# Fitting a minibinder to Daphnia 5'-nucleotidase

How do you cover a greasy surface that has charges beside it? This site on Daphnia 5'-nucleotidase mixes isoleucines and aromatic rings with acidic side chains, and a binder must shield the former from water without leaving the latter short of polar partners.

The target sequence: MDNLISLIPNLKLSHVHVKDWQNVGDKINKLIAGTHDKLQVIADFDFTLTKFHVDGVRKLSCHGVVENYSKLPDHYKLKSKEMFNKYYPIEIDQHLSVEEKIPLMIEWYDGAHELLEHSNLYKHDFALMVKENPIEFRDGTLQFMKDLNAANIPILVFSAGVGDVIDEALLANNLTQDNVKVISNYMTYNTEGKLVAFTDKLIHMYNKNETSIPHSSTYFQDLSHRHNVILLGDSLGDLQMSKGVEPPSTVLTIGFLNDKIEERLEKYKGEFDIVLVDDQSMDIPDAILKSVLANES

The starting design, an 83-residue minibinder: MSFFDLEENEPNFRAFLKAFMEFLAKKYGDDSFLDLYDEIKDMDPEDIQEILEENLSDRQLNKFYFFFYLMFAHGSFYSFFFS

All structures and binding outcomes here are computed, with no experiment behind them. Each mutant is built on the current lead, the best design so far, and compared with it. Mutated positions always belong to the binder.

## Mutant 1

Changing Phe3 to His, Tyr69 to Phe and Phe82 to Met yields a binder predicted to be about equivalent to the starting design, which remains the current lead. Positions 3, in the opening loop, and 69, in helix 4, both let go of target His204. In helix 5, Met82 keeps target Glu67 and adds Phe84, perhaps offsetting those losses.

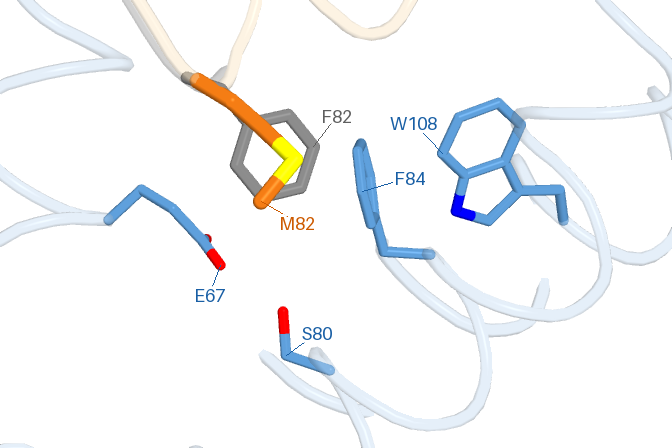
Phe82 to Met, with the old side chain in gray, the new one in orange, and target Glu67, Ser80, Phe84 and Trp108 in blue. Throughout, dashed lines are the polar contacts of just the one model drawn; some don't hold up in repeat predictions, and the text doesn't count them.

## Mutant 2

With Ser76 to His and Phe81 to Thr, predicted affinity stays about where it was, and neither is kept. Loop position 76 only grazes the target either way. Thr81 gives up the ring's packing against target His63 and Glu67, and the binder shifts. The contacts don't explain why this costs so little.

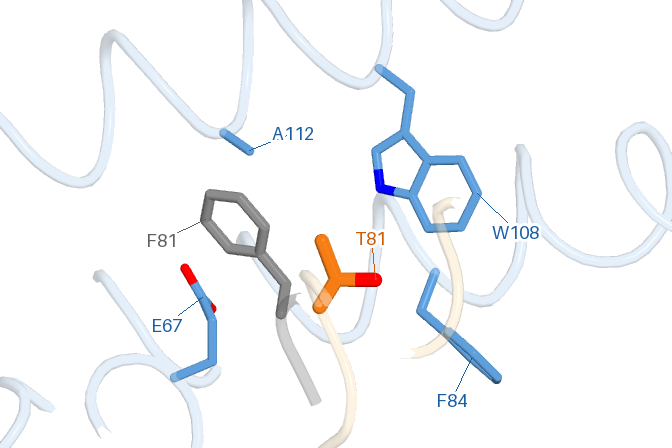
Phe81 to Thr near target Glu67, Phe84, Trp108 and Ala112, with the old binder laid onto the new pose.

## Mutant 3

The variant with Arg59 to Lys and Phe67 to Leu is predicted to have impaired binding, and is dropped. Both positions lie in helix 4. Lys59 retains the charge but loses arginine's salt bridges to target Glu114 and Glu117. Leu67 still meets target Ile106 and Tyr109 but no longer Asp110. Either retreat from the acidic patch could be responsible.

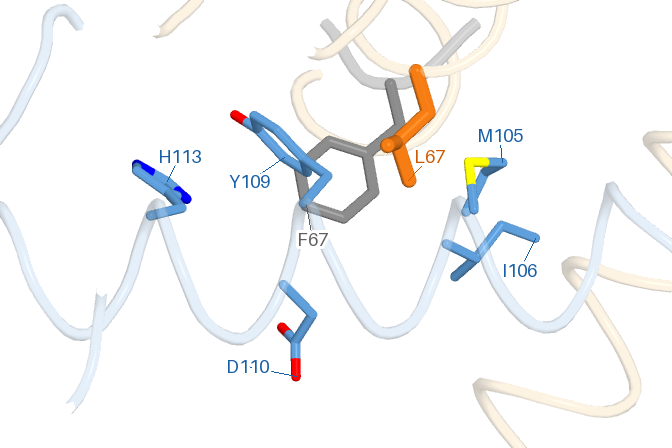
Phe67 to Leu beside target Ile106, Tyr109 and Asp110.

## Mutant 4

Introduced together into helix 4, Asn62 to Ser and Leu70 to Ile give an improved predicted affinity, and this becomes the current lead. Ser62 preserves the hydrogen bond to the backbone of target Asp200 and adds contact with Leu202, while Ile70 rests on target Tyr109 as leucine did. Binder Arg59 also gains a salt bridge to target Asp200. The shorter serine may fit this target loop better, though neither mutation is tested alone.

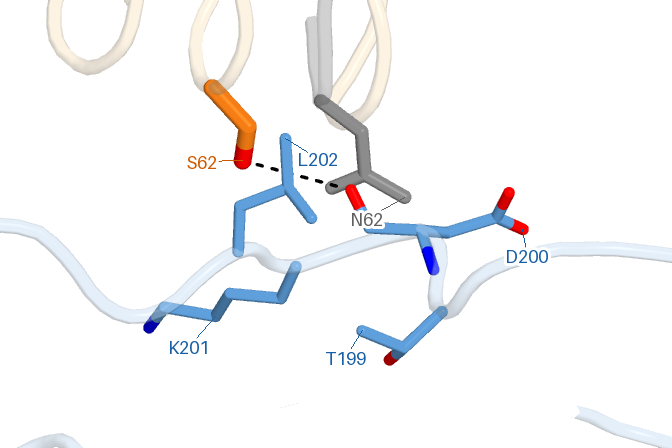
Asn62 to Ser beside target Thr199, Asp200, Lys201 and Leu202.

## Mutant 5

As a result of Phe16 to Val and Lys63 to Leu, modelled affinity decreases, so the current lead stands. In helix 1, Phe16 spans target Ile102 and Ile106, whereas valine reaches only Ile102. In helix 4, Leu63 trades salt bridges with target Asp110 and Glu114 for contact with Tyr109. Reduced hydrophobic cover and lost charge pairing are both plausible causes.

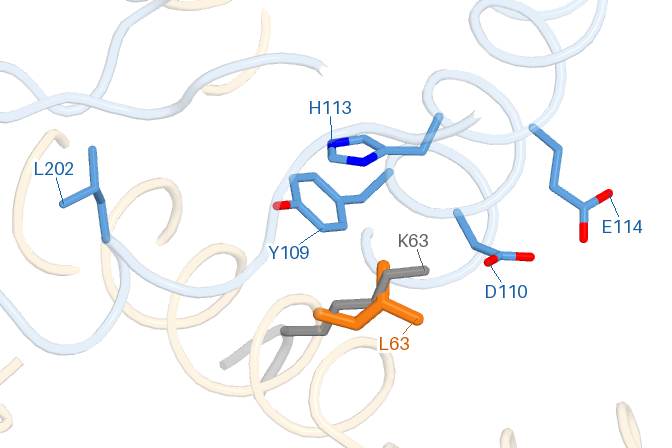
Lys63 to Leu near target Tyr109, Asp110 and Glu114.

## Mutant 6

The variant with Phe20 to Leu and Lys63 to Gly is predicted to bind far less strongly than the current lead, and is discarded. Leu20, in helix 1, keeps its predecessor's contact with target Ile106, so suspicion falls on position 63. Glycine removes the salt bridges to target Asp110 and Glu114, offers almost no packing in return, and tends to destabilize helices.

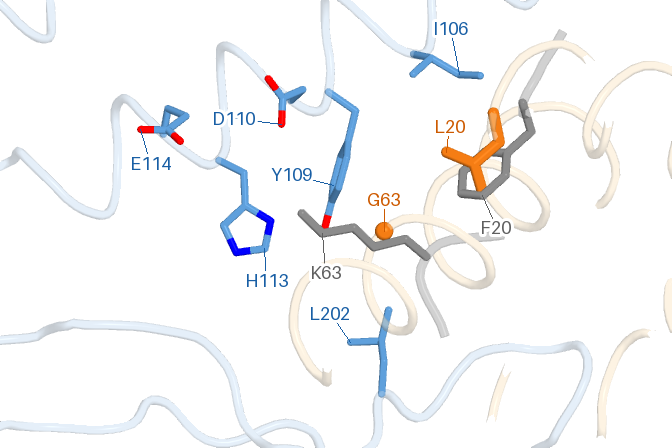
Lys63 to Gly and Phe20 to Leu with target Ile106, Tyr109, Asp110 and Glu114.

## Mutant 7

Applying Phe4 to Met and Phe80 to Tyr yields a binder computed to roughly match the current lead, which stays in place. Loop position 4 loses a glancing contact with target Leu236. In helix 5, Tyr80 still lies against target His63 and now hydrogen-bonds to it and to the Ala160 backbone. Such bonds may only repay the cost of taking a hydroxyl out of water.

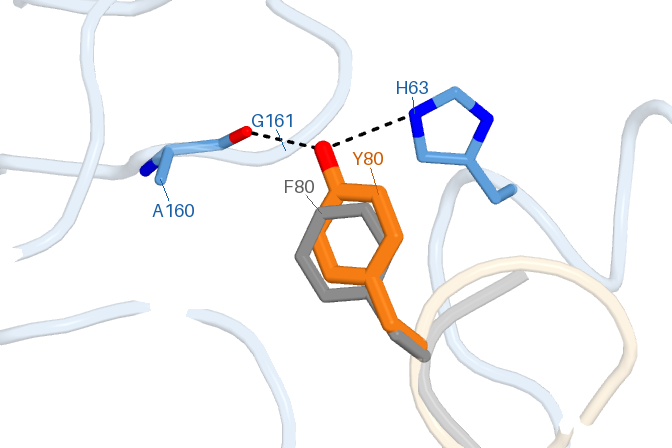
Phe80 to Tyr beside target His63, Ala160 and Gly161.

## Mutant 8

With Ser62 to Asp, Phe66 to Tyr and Ser83 to Thr, predicted affinity stays about level, and none is carried forward. Asp62 forms a salt bridge with target Lys201, and Tyr66, a helical turn away, adds a hydrogen bond to target His113. However, the terminal Thr83 loses serine's bond to target Arg58, and binder Arg59 and Lys63 both release target Glu114. Gains and losses appear to cancel.

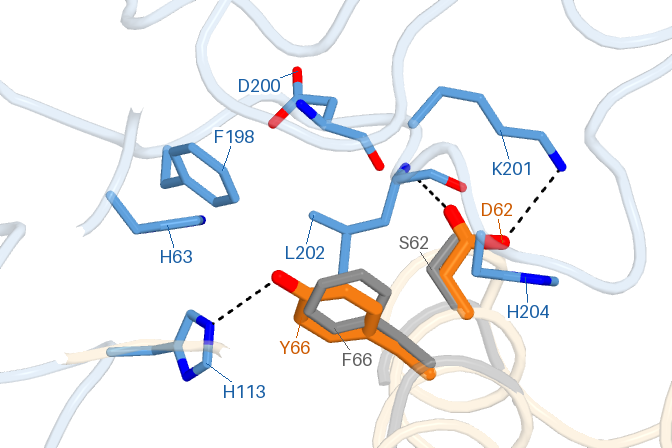
Phe66 to Tyr and Ser62 to Asp among target His113, Lys201, Leu202 and His204.

## Mutant 9

For the variant with Phe4 to Asp, Phe72 to Leu and Phe81 to Thr, predicted binding is severely impaired, and the current lead is retained. Phe72, in helix 4, covers target Val98 and Ile102, but leucine makes no lasting contact. Neither does Asp4, while Thr81 keeps target Glu67 but loses His63 and Ala112. Because Thr81 is tolerated in mutant 2, the missing ring at 72 is a likely culprit, although that mutant sits differently on the target.

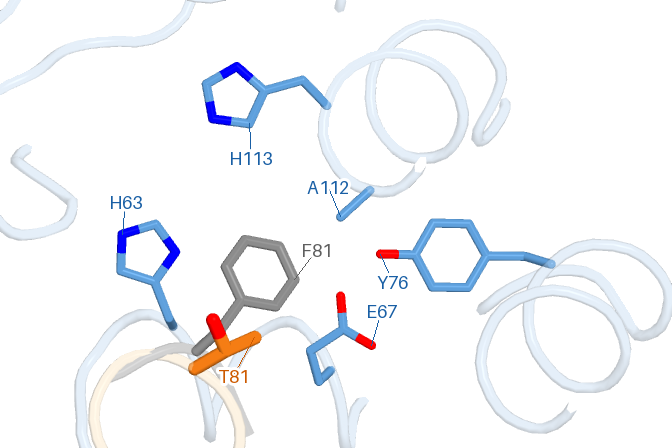
Phe81 to Thr near target His63, Glu67 and Ala112.

## Mutant 10

Introduced into the binder, Ala19 to Leu, Ser62 to Tyr and Ile70 to Leu leave computed affinity roughly conserved, and are not kept. Leu19, in helix 1, adds target Glu99 to its neighbors, and Leu70 stays on target Tyr109. Tyr62 loses the bond to target Asp200 and spreads over Leu202, Ile203 and His204. Binder Phe66 meanwhile leaves target Leu202 and His204, so one ring may simply replace another.

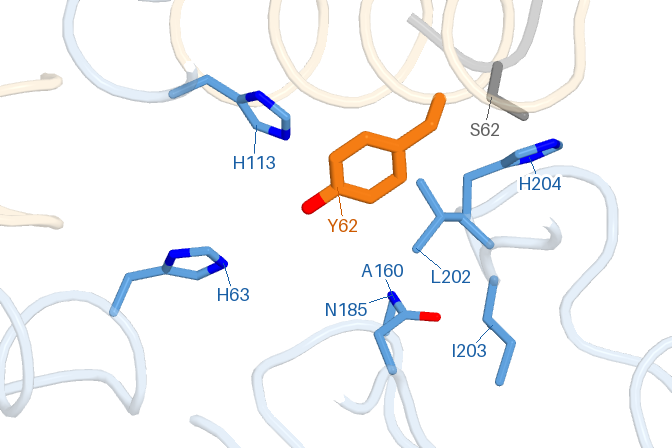
Ser62 to Tyr beside target Leu202, Ile203 and His204.

## Mutant 11

As a result of Met71 to Tyr, Ala73 to Phe and Ser76 to Val, predicted affinity decreases sharply, and all three are dropped. In helix 4, Tyr71 meets the same target residues as methionine (Lys101, Ile102, Met105 and Tyr109), and Phe73 adds target Tyr206. Val76 only brushes target Glu91, as serine did. These contacts don't explain the fall. The added bulk may disturb binder helix 5, where Ser79 loses target Arg58 and Phe81 loses target Glu67 and Ala112.

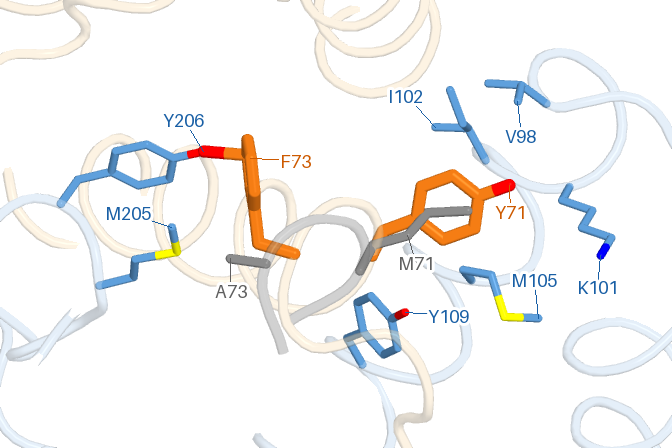
Met71 to Tyr and Ala73 to Phe with target Ile102, Met105, Tyr109, Met205 and Tyr206.

## Mutant 12

The variant with Phe67 to Tyr and Phe82 to Tyr is expected to bind more strongly than the current lead, and takes its place. Both rings keep their packing and add a hydrogen bond, Tyr67 to target Asp110 and Tyr82 to target Trp108. Tyr82 also reaches target Phe84. Tyrosine probably suits these spots because a polar partner already lies beside each ring, though their contributions can't be separated.

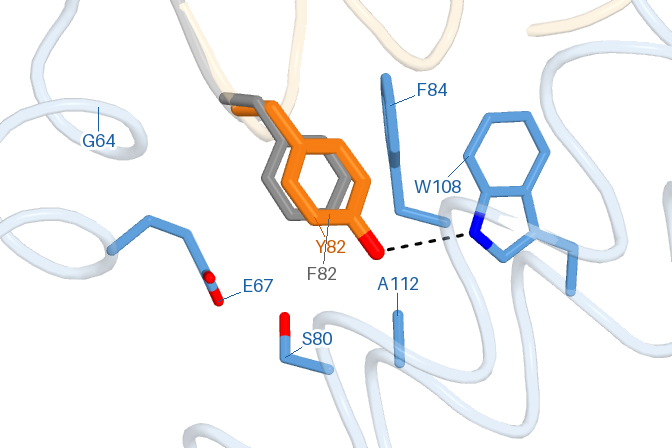
Phe82 to Tyr among target Glu67, Phe84 and Trp108.

## Mutant 13

Changing Phe68 to Leu and Phe77 to Ile yields what is predicted to be a looser binder, so neither is kept. Leu68, in helix 4, loses the ring's contact with target Tyr206. In helix 5, Ile77 holds target Trp108 and Tyr109 but exchanges Ala112 for Met105, and binder Tyr82 loses its hydrogen bond. The smaller, branched side chains may fill these spaces less well than flat rings.

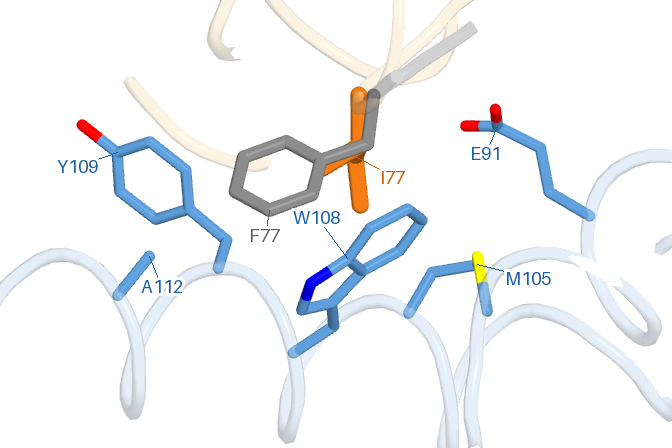
Phe77 to Ile near target Met105, Trp108, Tyr109 and Ala112.

## Mutant 14

With Pro45 to Val, Phe66 to Leu and Ser79 to Glu, predicted affinity rises, making this the current lead. The local contacts don't show why. Position 45, in helix 3, has no stable target contact before or after. Leu66 keeps target His113 but loses Leu202 and His204, and Glu79 gives up a hydrogen bond to target Arg58. The benefit may be indirect, since binder Phe4 gains target Met205 and Gly237, and binder Leu6 gains target Tyr206.

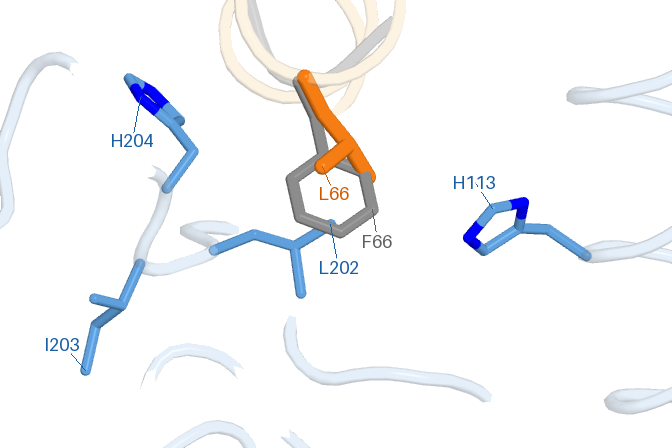
Phe66 to Leu beside target His113, Leu202, Ile203 and His204.

## The final design

Mutant 14 is the best design overall, predicted to bind far better than the start and with a confidently modelled interface. It carries Asn62 to Ser, Leu70 to Ile, Phe67 to Tyr, Phe82 to Tyr, Pro45 to Val, Phe66 to Leu and Ser79 to Glu.

Its sequence: MSFFDLEENEPNFRAFLKAFMEFLAKKYGDDSFLDLYDEIKDMDVEDIQEILEENLSDRQLSKFYLYFYIMFAHGSFYEFFYS

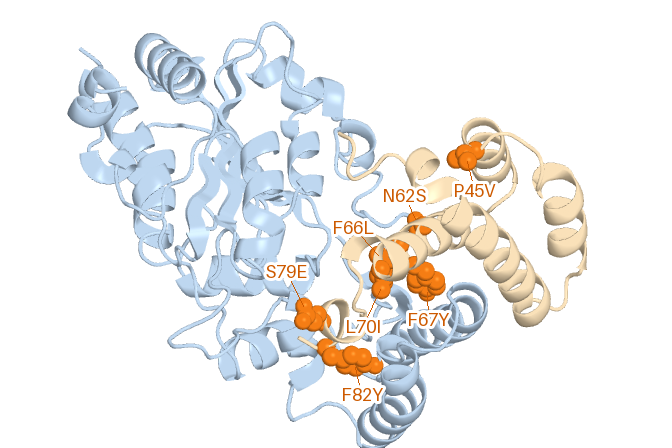
The final complex, with the target in pale blue, the binder in pale orange and side chains that differ from the start as orange spheres.

## What this target wants

Every mutant combines mutations, so preferences at single positions are inferences. The predictions favor broad hydrophobic cover of the target helix from Val98 to Tyr109, supplied by binder Phe16, Ile70, Met71, Phe72 and Phe77, with Phe68 against target Tyr206. They also favor positive charge facing target Asp110, Glu114 and Glu117, especially binder Lys63, accompanied by Lys27 and Arg59.

Tyrosines at binder positions 67 and 82 are favored as a pair, although only Tyr67 keeps its hydrogen bond in the final model. Positions facing the target loop around Leu202 look more forgiving: the best design uses Ser62 and Leu66, but other side chains are tolerated.

The predictions argue against removing the binder's charge at 63, shrinking its rings at 16, 67, 68, 72 or 77, or enlarging 71 and 73 together. Extra hydrogen bonds alone do not guarantee a predicted gain.